Researcher: The target is the formate dehydrogenase accessory sulfurtransferase FdhD from Coriobacteriia.

Target sequence: MYTREGAVHVRDEEVQGEHALDVHIDGTLAMRIVCSPSDLIELVLGRLFSEGIIQAEDDVDFMYLCEHGTIVRVLLKRKRALKPVEAPVVPSCCTGNKVFEALEQLDDDLRPVRPIDWDPAWVFALADVFAADTPMHRKTFGAHSCYLAIDGEVRYVCEDLGRHNAFDKVVGHALKNRDDLSRAVVFTSGRIPVDMVTKAIRAGIPVLASKAVPTDLTIELAHEFSLTLICSAHPDSMRVYSDPRWKDAPPRAGSWDASALPEAPARA

Starting binder: SEKRVLLQVRLINENGDELTFLREVKVPVDDFEKKLKKRVKEVVKELADEHPDLPLKKAIVDAVDEDGNQYLFIVLAEDLN

Co-folded model of the target and the binder:
């Protein structure tokens, strides 16, 4: 536990070192994650859920973090036919390709999320928290941050060298604490790649926000799966690229002009 | 010999109501993982029997042993038979 003074002491300790984590599922090496060495149980639980390997925490019998935090062993209540990840696997800082192979053995049918009646003030508050936390202490470590809020209250803040890992950590925390992800607003500090949109959709998360700009493919997927997508989110402005509550939502097209989208409603 | 393990046990009913308990157990080091899992199930059953006003649907158990190893158990009511 760190106070502001304790947080300063941690920052003097080369925090955010690279850590390799091997994940074994039912005795088979399923993935290797290069991550920051915090919240590792939550990271794996969230990763299993957001990649569709499990559909609820109830699918997990047992998880064990061992070998000085380099191995997580997962036992599922019902065995699944997963192809093992080729080992050793080192190439991706995000490890997305390896998880993708495991997913091809599972039912990978994405379903639209259920939209929520979100409040722009919730997203502005997340942007405020991010802006206040980043300039003084967090930028010197180069970590990606992810925030999860429910009903306008920030529940979890996680950091990792990999943006997908930070996302999976907040998901894992929400699963452990039985928070309703179908009411979650998730804010990420970095760009939102296609596979993060897919993770949010698979997790049933209705609102995904970022400070960064989107790509046309992420906008297309958000529209297709009823995901509310908010980008260029700052304390004083945001751009809404998908909002299923709009009856005249732009059609799905690769020609979306992000600059032509209306800005979010004024703060309440 | 034995290792000390701190358990945080959350008992949850069908309605999502929950009670939280802290327990410390000692688990033999030989075949530790299997014996820890057995001990966790025993603790969950004991706590559930002590609280019949919260009929158990599942328990979520976080554990830390004296060496700092971390564990997560999901114990469903049917797992206690």
């Amino acid at each position: 536990m760190y106070t502001r003074e304790g947080a300063v002491h941690v920052r003097d300790e080369e925090v955010q070192g690279e850590h390799a984590l091997d994940v074994h599922i039912d005795g088979t090496l399923a993935m290797r994650i290069v991550c920051s060495p915090s919240d590792l149980i939550e990271l794996v639980l969230g990763r299993l859920f957001s990649e569709g390997i499990i559909q609820a925490e109830d699918d997990v019998d047992f998880m064990y973090l061992c070998e000085h935090g380099t191995i997580v062993r997962v036992l599922l209540k019902r065995k699944r036919a997963l192809k093992p990840v080729e080992a050793p696997v080192v190439p991706s800082c995000c490890t997305g390709n390896k998880v993708f192979e495991a997913l091809e053995q599972l039912d990978d049918d994405l379903r639209p999320v259920r939209p929520i009646d979100w409040d722009p003030a919730w997203v502005f508050a997340l942007a405020d928290v991010f802006a206040a936390d980043t300039p003084m202490h967090r930028k010197t470590f180069g970590a990606h941050s992810c925030y999860l809020a429910i009903d306008g209250e920030v529940r979890y803040v996680c950091e990792d060298l990999g943006r997908h890992n930070a996302f999976d950590k907040v998901v894992g925390h929400a699963l452990k604490n039985r928070d309703d992800l179908s009411r979650a607003v998730v804010f990420t500090s970095g760009r939102i790649p296609v596979d993060m949109v897919t993770k949010a959709i698979r997790a049933g998360i209705p609102v995904l926000a970022s400070k960064a700009v989107p790509t046309d493919l992420t906008i297309e997927l958000a529209h297709e799966f009823s995901l509310t997508l908010i980008c260029s989110a700052h304390p004083d402005s945001m751009r809404v690229y998908s909002d299923p509550r709009w009856k005249d939502a732009p059609p799905r097209a690769g020609s979306w002009d992000a600059s032509a989208l209306p800005e979010a409603p004024a703060r309440a | 010999s034995e290792k000390r393990v701190l358990l945080q046990v959350r008992l949850i009913n069908e309605n999502g109501d929950e009670l939280t308990f802290l327990r410390e157990v000692k688990v033999p080091v030989d075949d530790f993982e299997k014996k820890l899992k057995k001990r966790v199930k025993e603790v969950v059953k004991e706590l559930a029997d002590e609280h019949p006003d919260l009929p158990l649907k599942k328990a979520i158990v976080d554990a830390v042993d004296e060496d700092g190893n971390q564990y997560l158990f999901i114990v469903l009511a049917e797992d206690l038979n």

Modeller: All structures and binding changes here are computational predictions, unconfirmed by measurement.

Researcher: What does E18K do, in the binder's second strand?

Modeller: Predicted binding is weaker. The binder's Glu18 forms a salt bridge with target Arg178, whereas lysine hydrogen-bonds to the backbone of target Asn177. Binder Gly16 also loses its backbone hydrogen bond to that arginine. A positive charge probably suits this basic patch poorly. The starting design remains the template on which mutations are made.

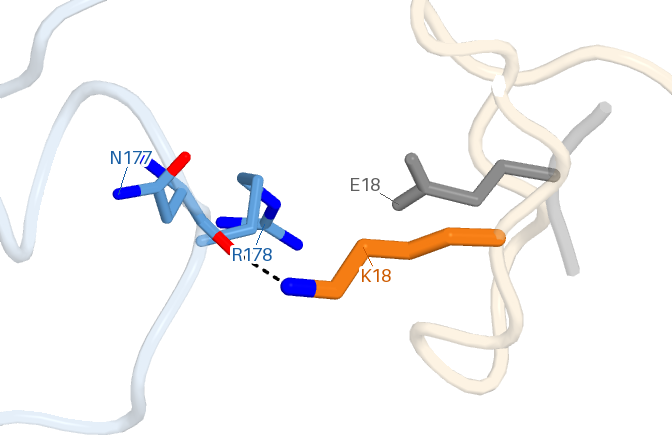
E18K beside target Asn177 and Arg178, with the old side chain gray, the new one orange and target residues blue. Dashes in these pictures mark polar contacts in a single prediction; the text counts only contacts that most of the models share.

Researcher: And I60W, in the third strand?

Modeller: The design ranks far lower. Binder Ile60 rests against target Arg178. Tryptophan instead reaches target Leu45, Glu57 and Lys176, while binder Leu72 loses contact with that lysine. The large ring seems to disrupt the existing packing despite finding new partners.

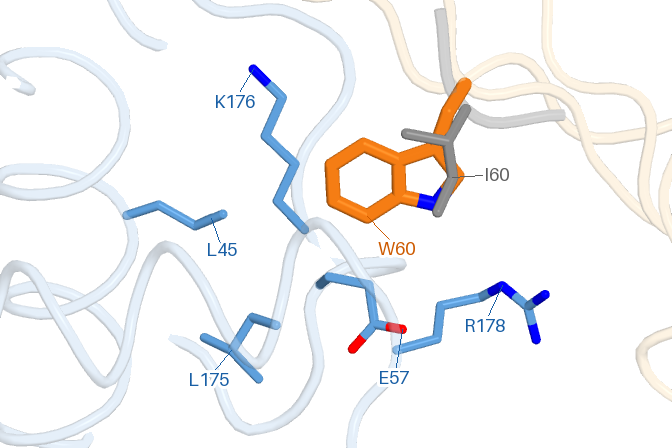
I60W with target Leu45, Glu57, Lys176 and Arg178.

Researcher: What about I74E with L76Y, both in the fourth strand?

Modeller: Predicted affinity decreases sharply. In the template, Ile74 lies against target Glu57 and Val60 and pairs its backbone with target Asp61, while Leu76 contacts target Asp58 and Lys77. The mutated binder docks differently: its Glu74 sits by target Phe124 and Asp236, close to the like charge of Asp128, and its Tyr76 has no steady partner. The original arrangement may depend on these aliphatic side chains, though the two effects cannot be separated.

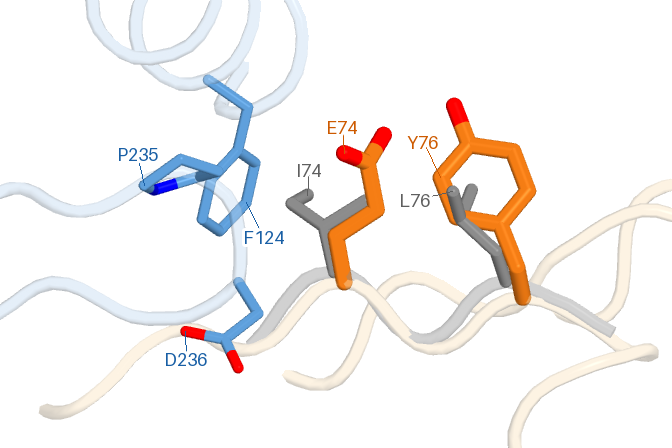
I74E and L76Y, with the old binder laid onto the new pose near target Phe124, Pro235 and Asp236.

Researcher: How does L76D fare alone?

Modeller: The modelled interaction gets weaker. Aspartate trades leucine's packing against target Asp58 and Lys77 for a salt bridge to the lysine, but binder Asp79 loses its own bridge to it. The binder apparently gives up packing merely to relocate a charge pair.

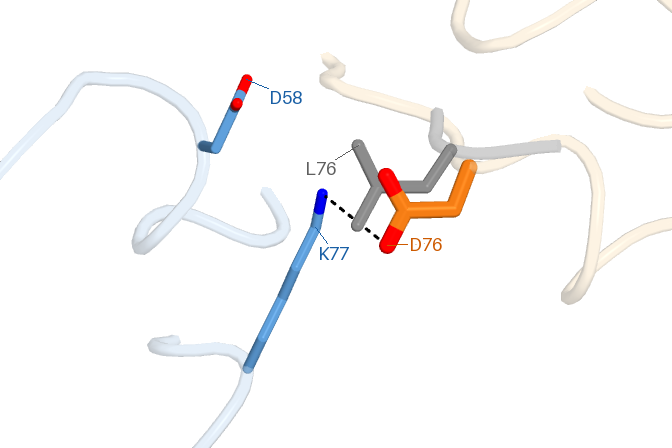
L76D with target Asp58 and Lys77.

Researcher: Back in the second strand, what does E18Q do?

Modeller: It is predicted to be damaging. Glutamine is about the size of glutamate but neutral, and the salt bridge to target Arg178 disappears with no lasting contact in its place. Together with E18K, this suggests that the negative charge itself matters.

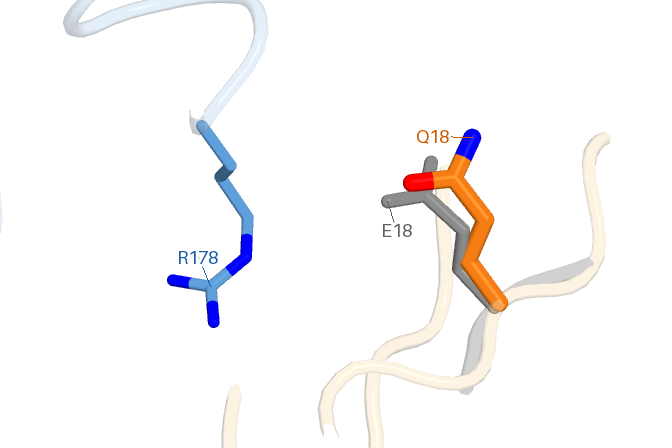
E18Q with target Arg178.

Researcher: Suppose E18Y is combined with D62E, in the third strand?

Modeller: Predicted binding is much weaker. Binder Tyr18 loses the bridge to target Arg178 and finds no stable replacement. Binder Glu62 keeps aspartate's salt bridge to target Lys176 and adds packing there, but approaches the negative charge of target Glu42. The lost bridge is a plausible cause, given the other mutations at 18, but this pair does not isolate it.

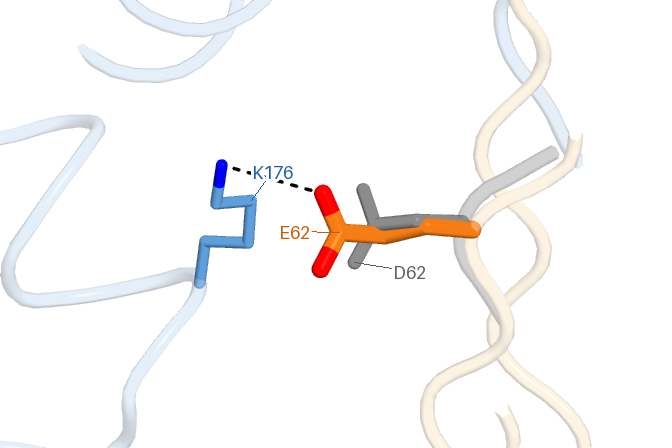
D62E with target Lys176.

Researcher: What happens with R10K, in the first strand, plus L76K?

Modeller: That design ranks far lower. Binder Arg10 hydrogen-bonds to the backbone of target Lys176, and the shorter lysine bonds to target Asn177 instead. Binder Lys76 still lies against target Asp58 and Lys77, but brings a positive charge beside the latter. Either change could contribute.

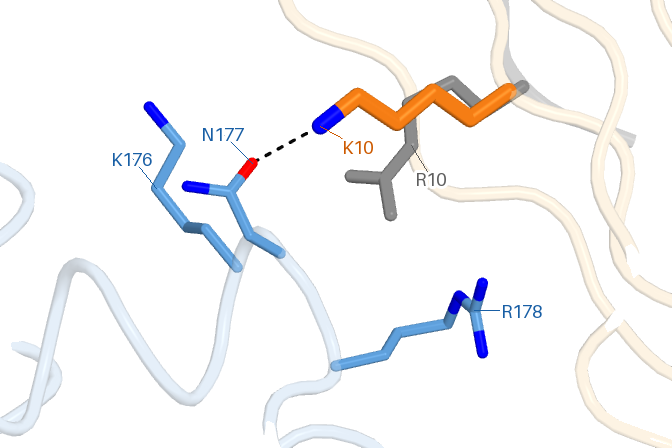
R10K with target Lys176, Asn177 and Arg178.

Researcher: And L54H, in a binder loop, together with D62E?

Modeller: Predicted affinity increases, and this design becomes the template. Neither leucine nor histidine at 54 makes sustained contact with the target. Binder Glu62, one methylene longer than aspartate, again adds packing to the salt bridge with target Lys176, despite the nearby target Glu42. That fit may help, but an indirect effect of His54 is also possible. Both mutations carry forward.

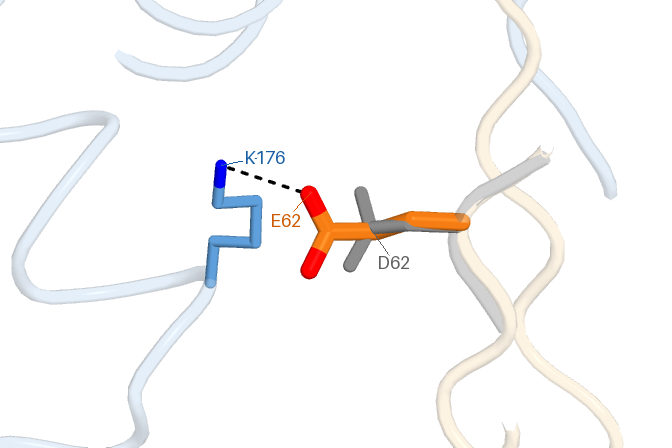
D62E beside target Lys176.

Researcher: On this template, what does Q70E do in the fourth strand?

Modeller: The modelled interaction gets weaker. Both glutamine and glutamate lean on target Leu65 and pair with it backbone to backbone, so the contacts do not explain the result.

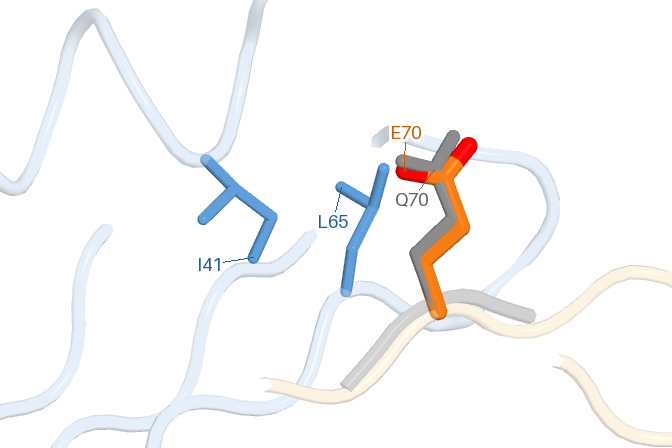
Q70E with target Ile41 and Leu65.

Researcher: How about E62N with the fourth-strand mutation N69D?

Modeller: The pair is predicted to be very damaging. Binder Asn62 offers target Lys176 only a hydrogen bond, where glutamate supplies both a salt bridge and packing. Binder Asp69 gives up asparagine's contact with target Tyr64 and only grazes target Leu65. Two parts of the interface seem to loosen at once, and their shares of the loss are unclear.

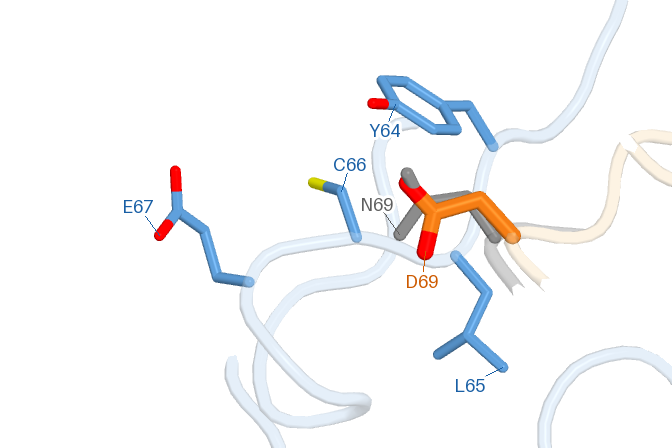
N69D with target Tyr64, Leu65, Cys66 and Glu67.

Researcher: What is the effect of I74T?

Modeller: Predicted affinity decreases. Threonine keeps the backbone hydrogen bonds to target Asp61 and Lys77, rests against that lysine and bonds to the backbone of target Val60. However, isoleucine's nonpolar contact with the valine is gone. Elsewhere, binder Asn69 gains hydrogen bonds, while binder Leu72 parts from target Ile41. The added polar contacts apparently do not repay the lost hydrophobic packing.

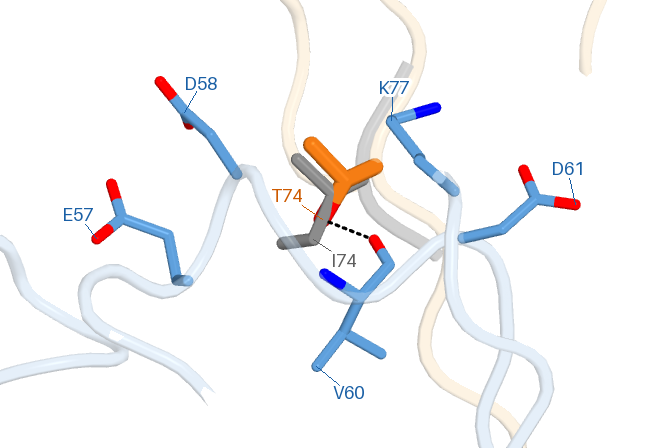
I74T with target Glu57, Val60, Asp61 and Lys77.

Researcher: And N69F?

Modeller: It ranks lower. Asparagine sits against target Tyr64, and phenylalanine extends that contact to target Cys66 and Glu67. Meanwhile Glu33, in the binder's helix, loses touch with the tyrosine. The contacts give no clear cause, though a small polar residue may suit this spot better than a bulky ring.

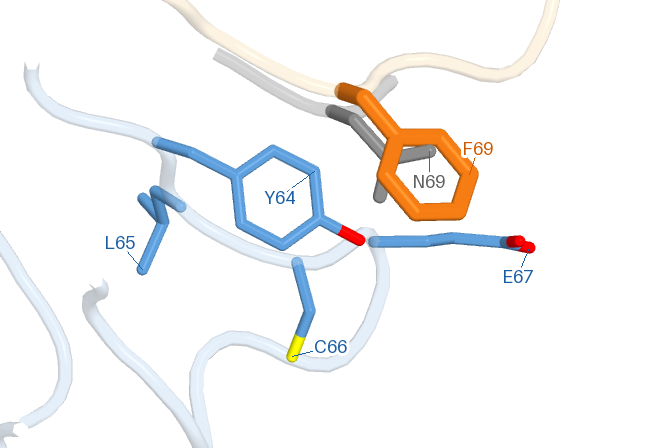
N69F with target Tyr64, Cys66 and Glu67.

Researcher: What does R10K do by itself?

Modeller: Predicted binding is weaker. The hydrogen bond to the backbone of target Lys176 is lost, and the new lysine just brushes target Asn177. Since the charge is unchanged, arginine's reach and hydrogen-bonding geometry are probably what count.

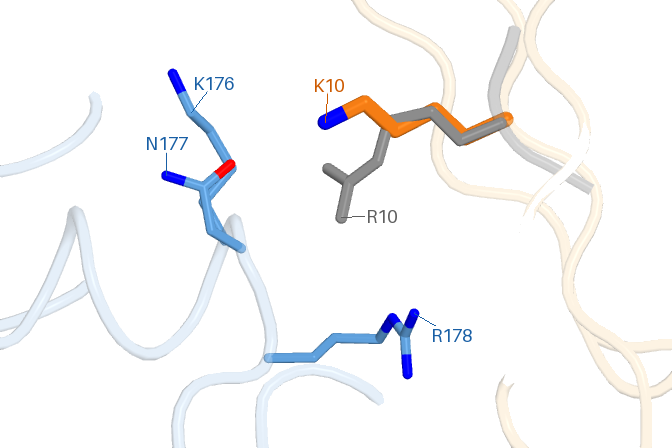
R10K beside target Lys176, Asn177 and Arg178.

Researcher: What about reverting with E62D while adding L76N?

Modeller: The modelled interaction gets weaker. Binder Asp62 retains the salt bridge to target Lys176 without glutamate's packing, and binder Asn76 hardly reaches target Asp58 and Lys77, which leucine covers. Both mutations remove nonpolar contact, so either may be responsible.

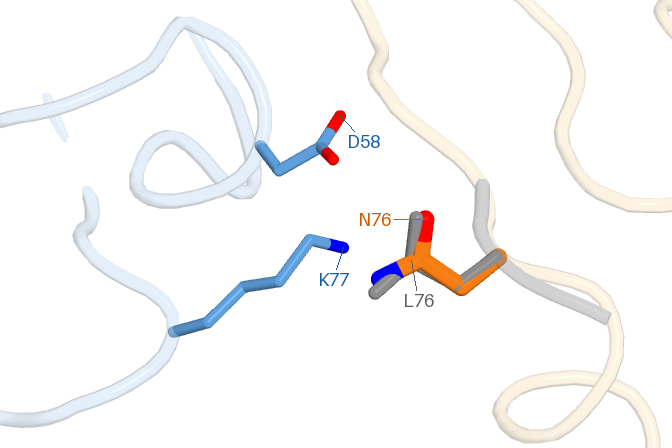
L76N with target Asp58 and Lys77.

Researcher: How does F73R, in the fourth strand, compare with the template?

Modeller: Predicted affinity decreases greatly. Binder Phe73 lies against target Phe62. Arginine still touches that ring and adds a salt bridge to target Asp61, while binder Asn69 comes away from target Tyr64. The new charge pair seems a poor substitute for contact between two aromatic rings.

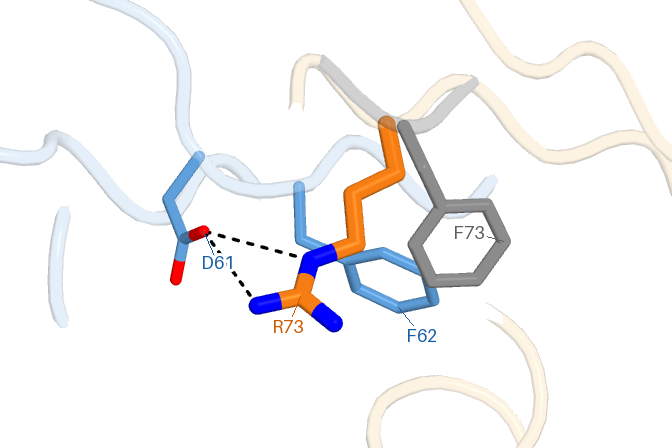
F73R with target Asp61 and Phe62.

Researcher: And Y71W, on the same strand?

Modeller: It is predicted to be advantageous, and it is kept. In the template, Tyr71 packs only against target Tyr64, whereas tryptophan spans target Phe62 and Tyr64. Binder Glu33 shifts from that tyrosine to the phenylalanine, and binder Asn69 gains hydrogen bonds to target Tyr64 and the backbone of target Glu67. The broader ring probably covers this aromatic patch more fully.

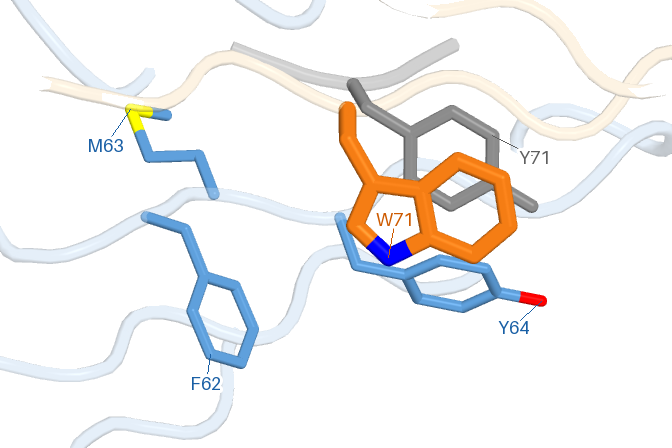
Y71W with target Phe62, Met63 and Tyr64.

Researcher: Which design ranks highest overall?

Modeller: The one carrying L54H, D62E and Y71W. Its predicted binding is far stronger than that of the starting design, and its interface is modelled with confidence.

Final binder: SEKRVLLQVRLINENGDELTFLREVKVPVDDFEKKLKKRVKEVVKELADEHPDHPLKKAIVEAVDEDGNQWLFIVLAEDLN

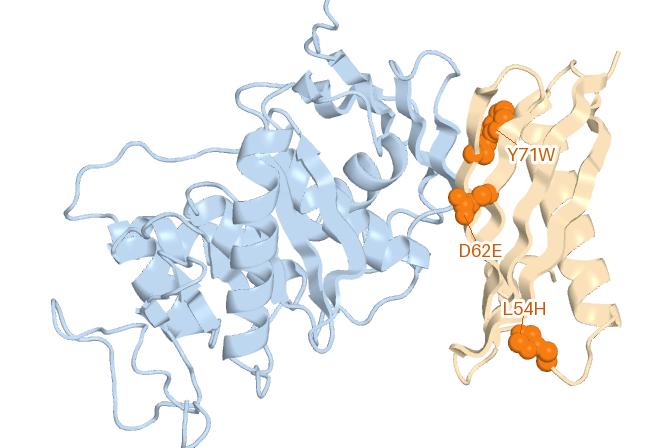
The whole final complex, with the target pale blue, the binder pale orange and the side chains changed by L54H, D62E and Y71W as orange spheres.

Researcher: What does this target want from a binder?

Modeller: The predictions favor a fourth strand whose backbone at 70, 72 and 74 pairs with target Leu65, Met63 and Asp61. Along it, they favor aromatic Trp71 and Phe73 over the target's Phe62 and Tyr64 patch, aliphatic Ile74 and Leu76, and neutral amides at 69 and 70. Binder Leu72 also supplies packing, though it is never varied.

Around the target's basic Lys176 and Arg178, they favor a binder with glutamate at 18, arginine at 10, isoleucine over tryptophan at 60, and an acid at 62. Glutamate may be the better acid there, although its gain appears only alongside His54.

They disfavor removing those negative charges, adding bulky rings at 60 or 69, and putting polar or charged residues at 73, 74 or 76, even where that creates a new salt bridge or hydrogen bond.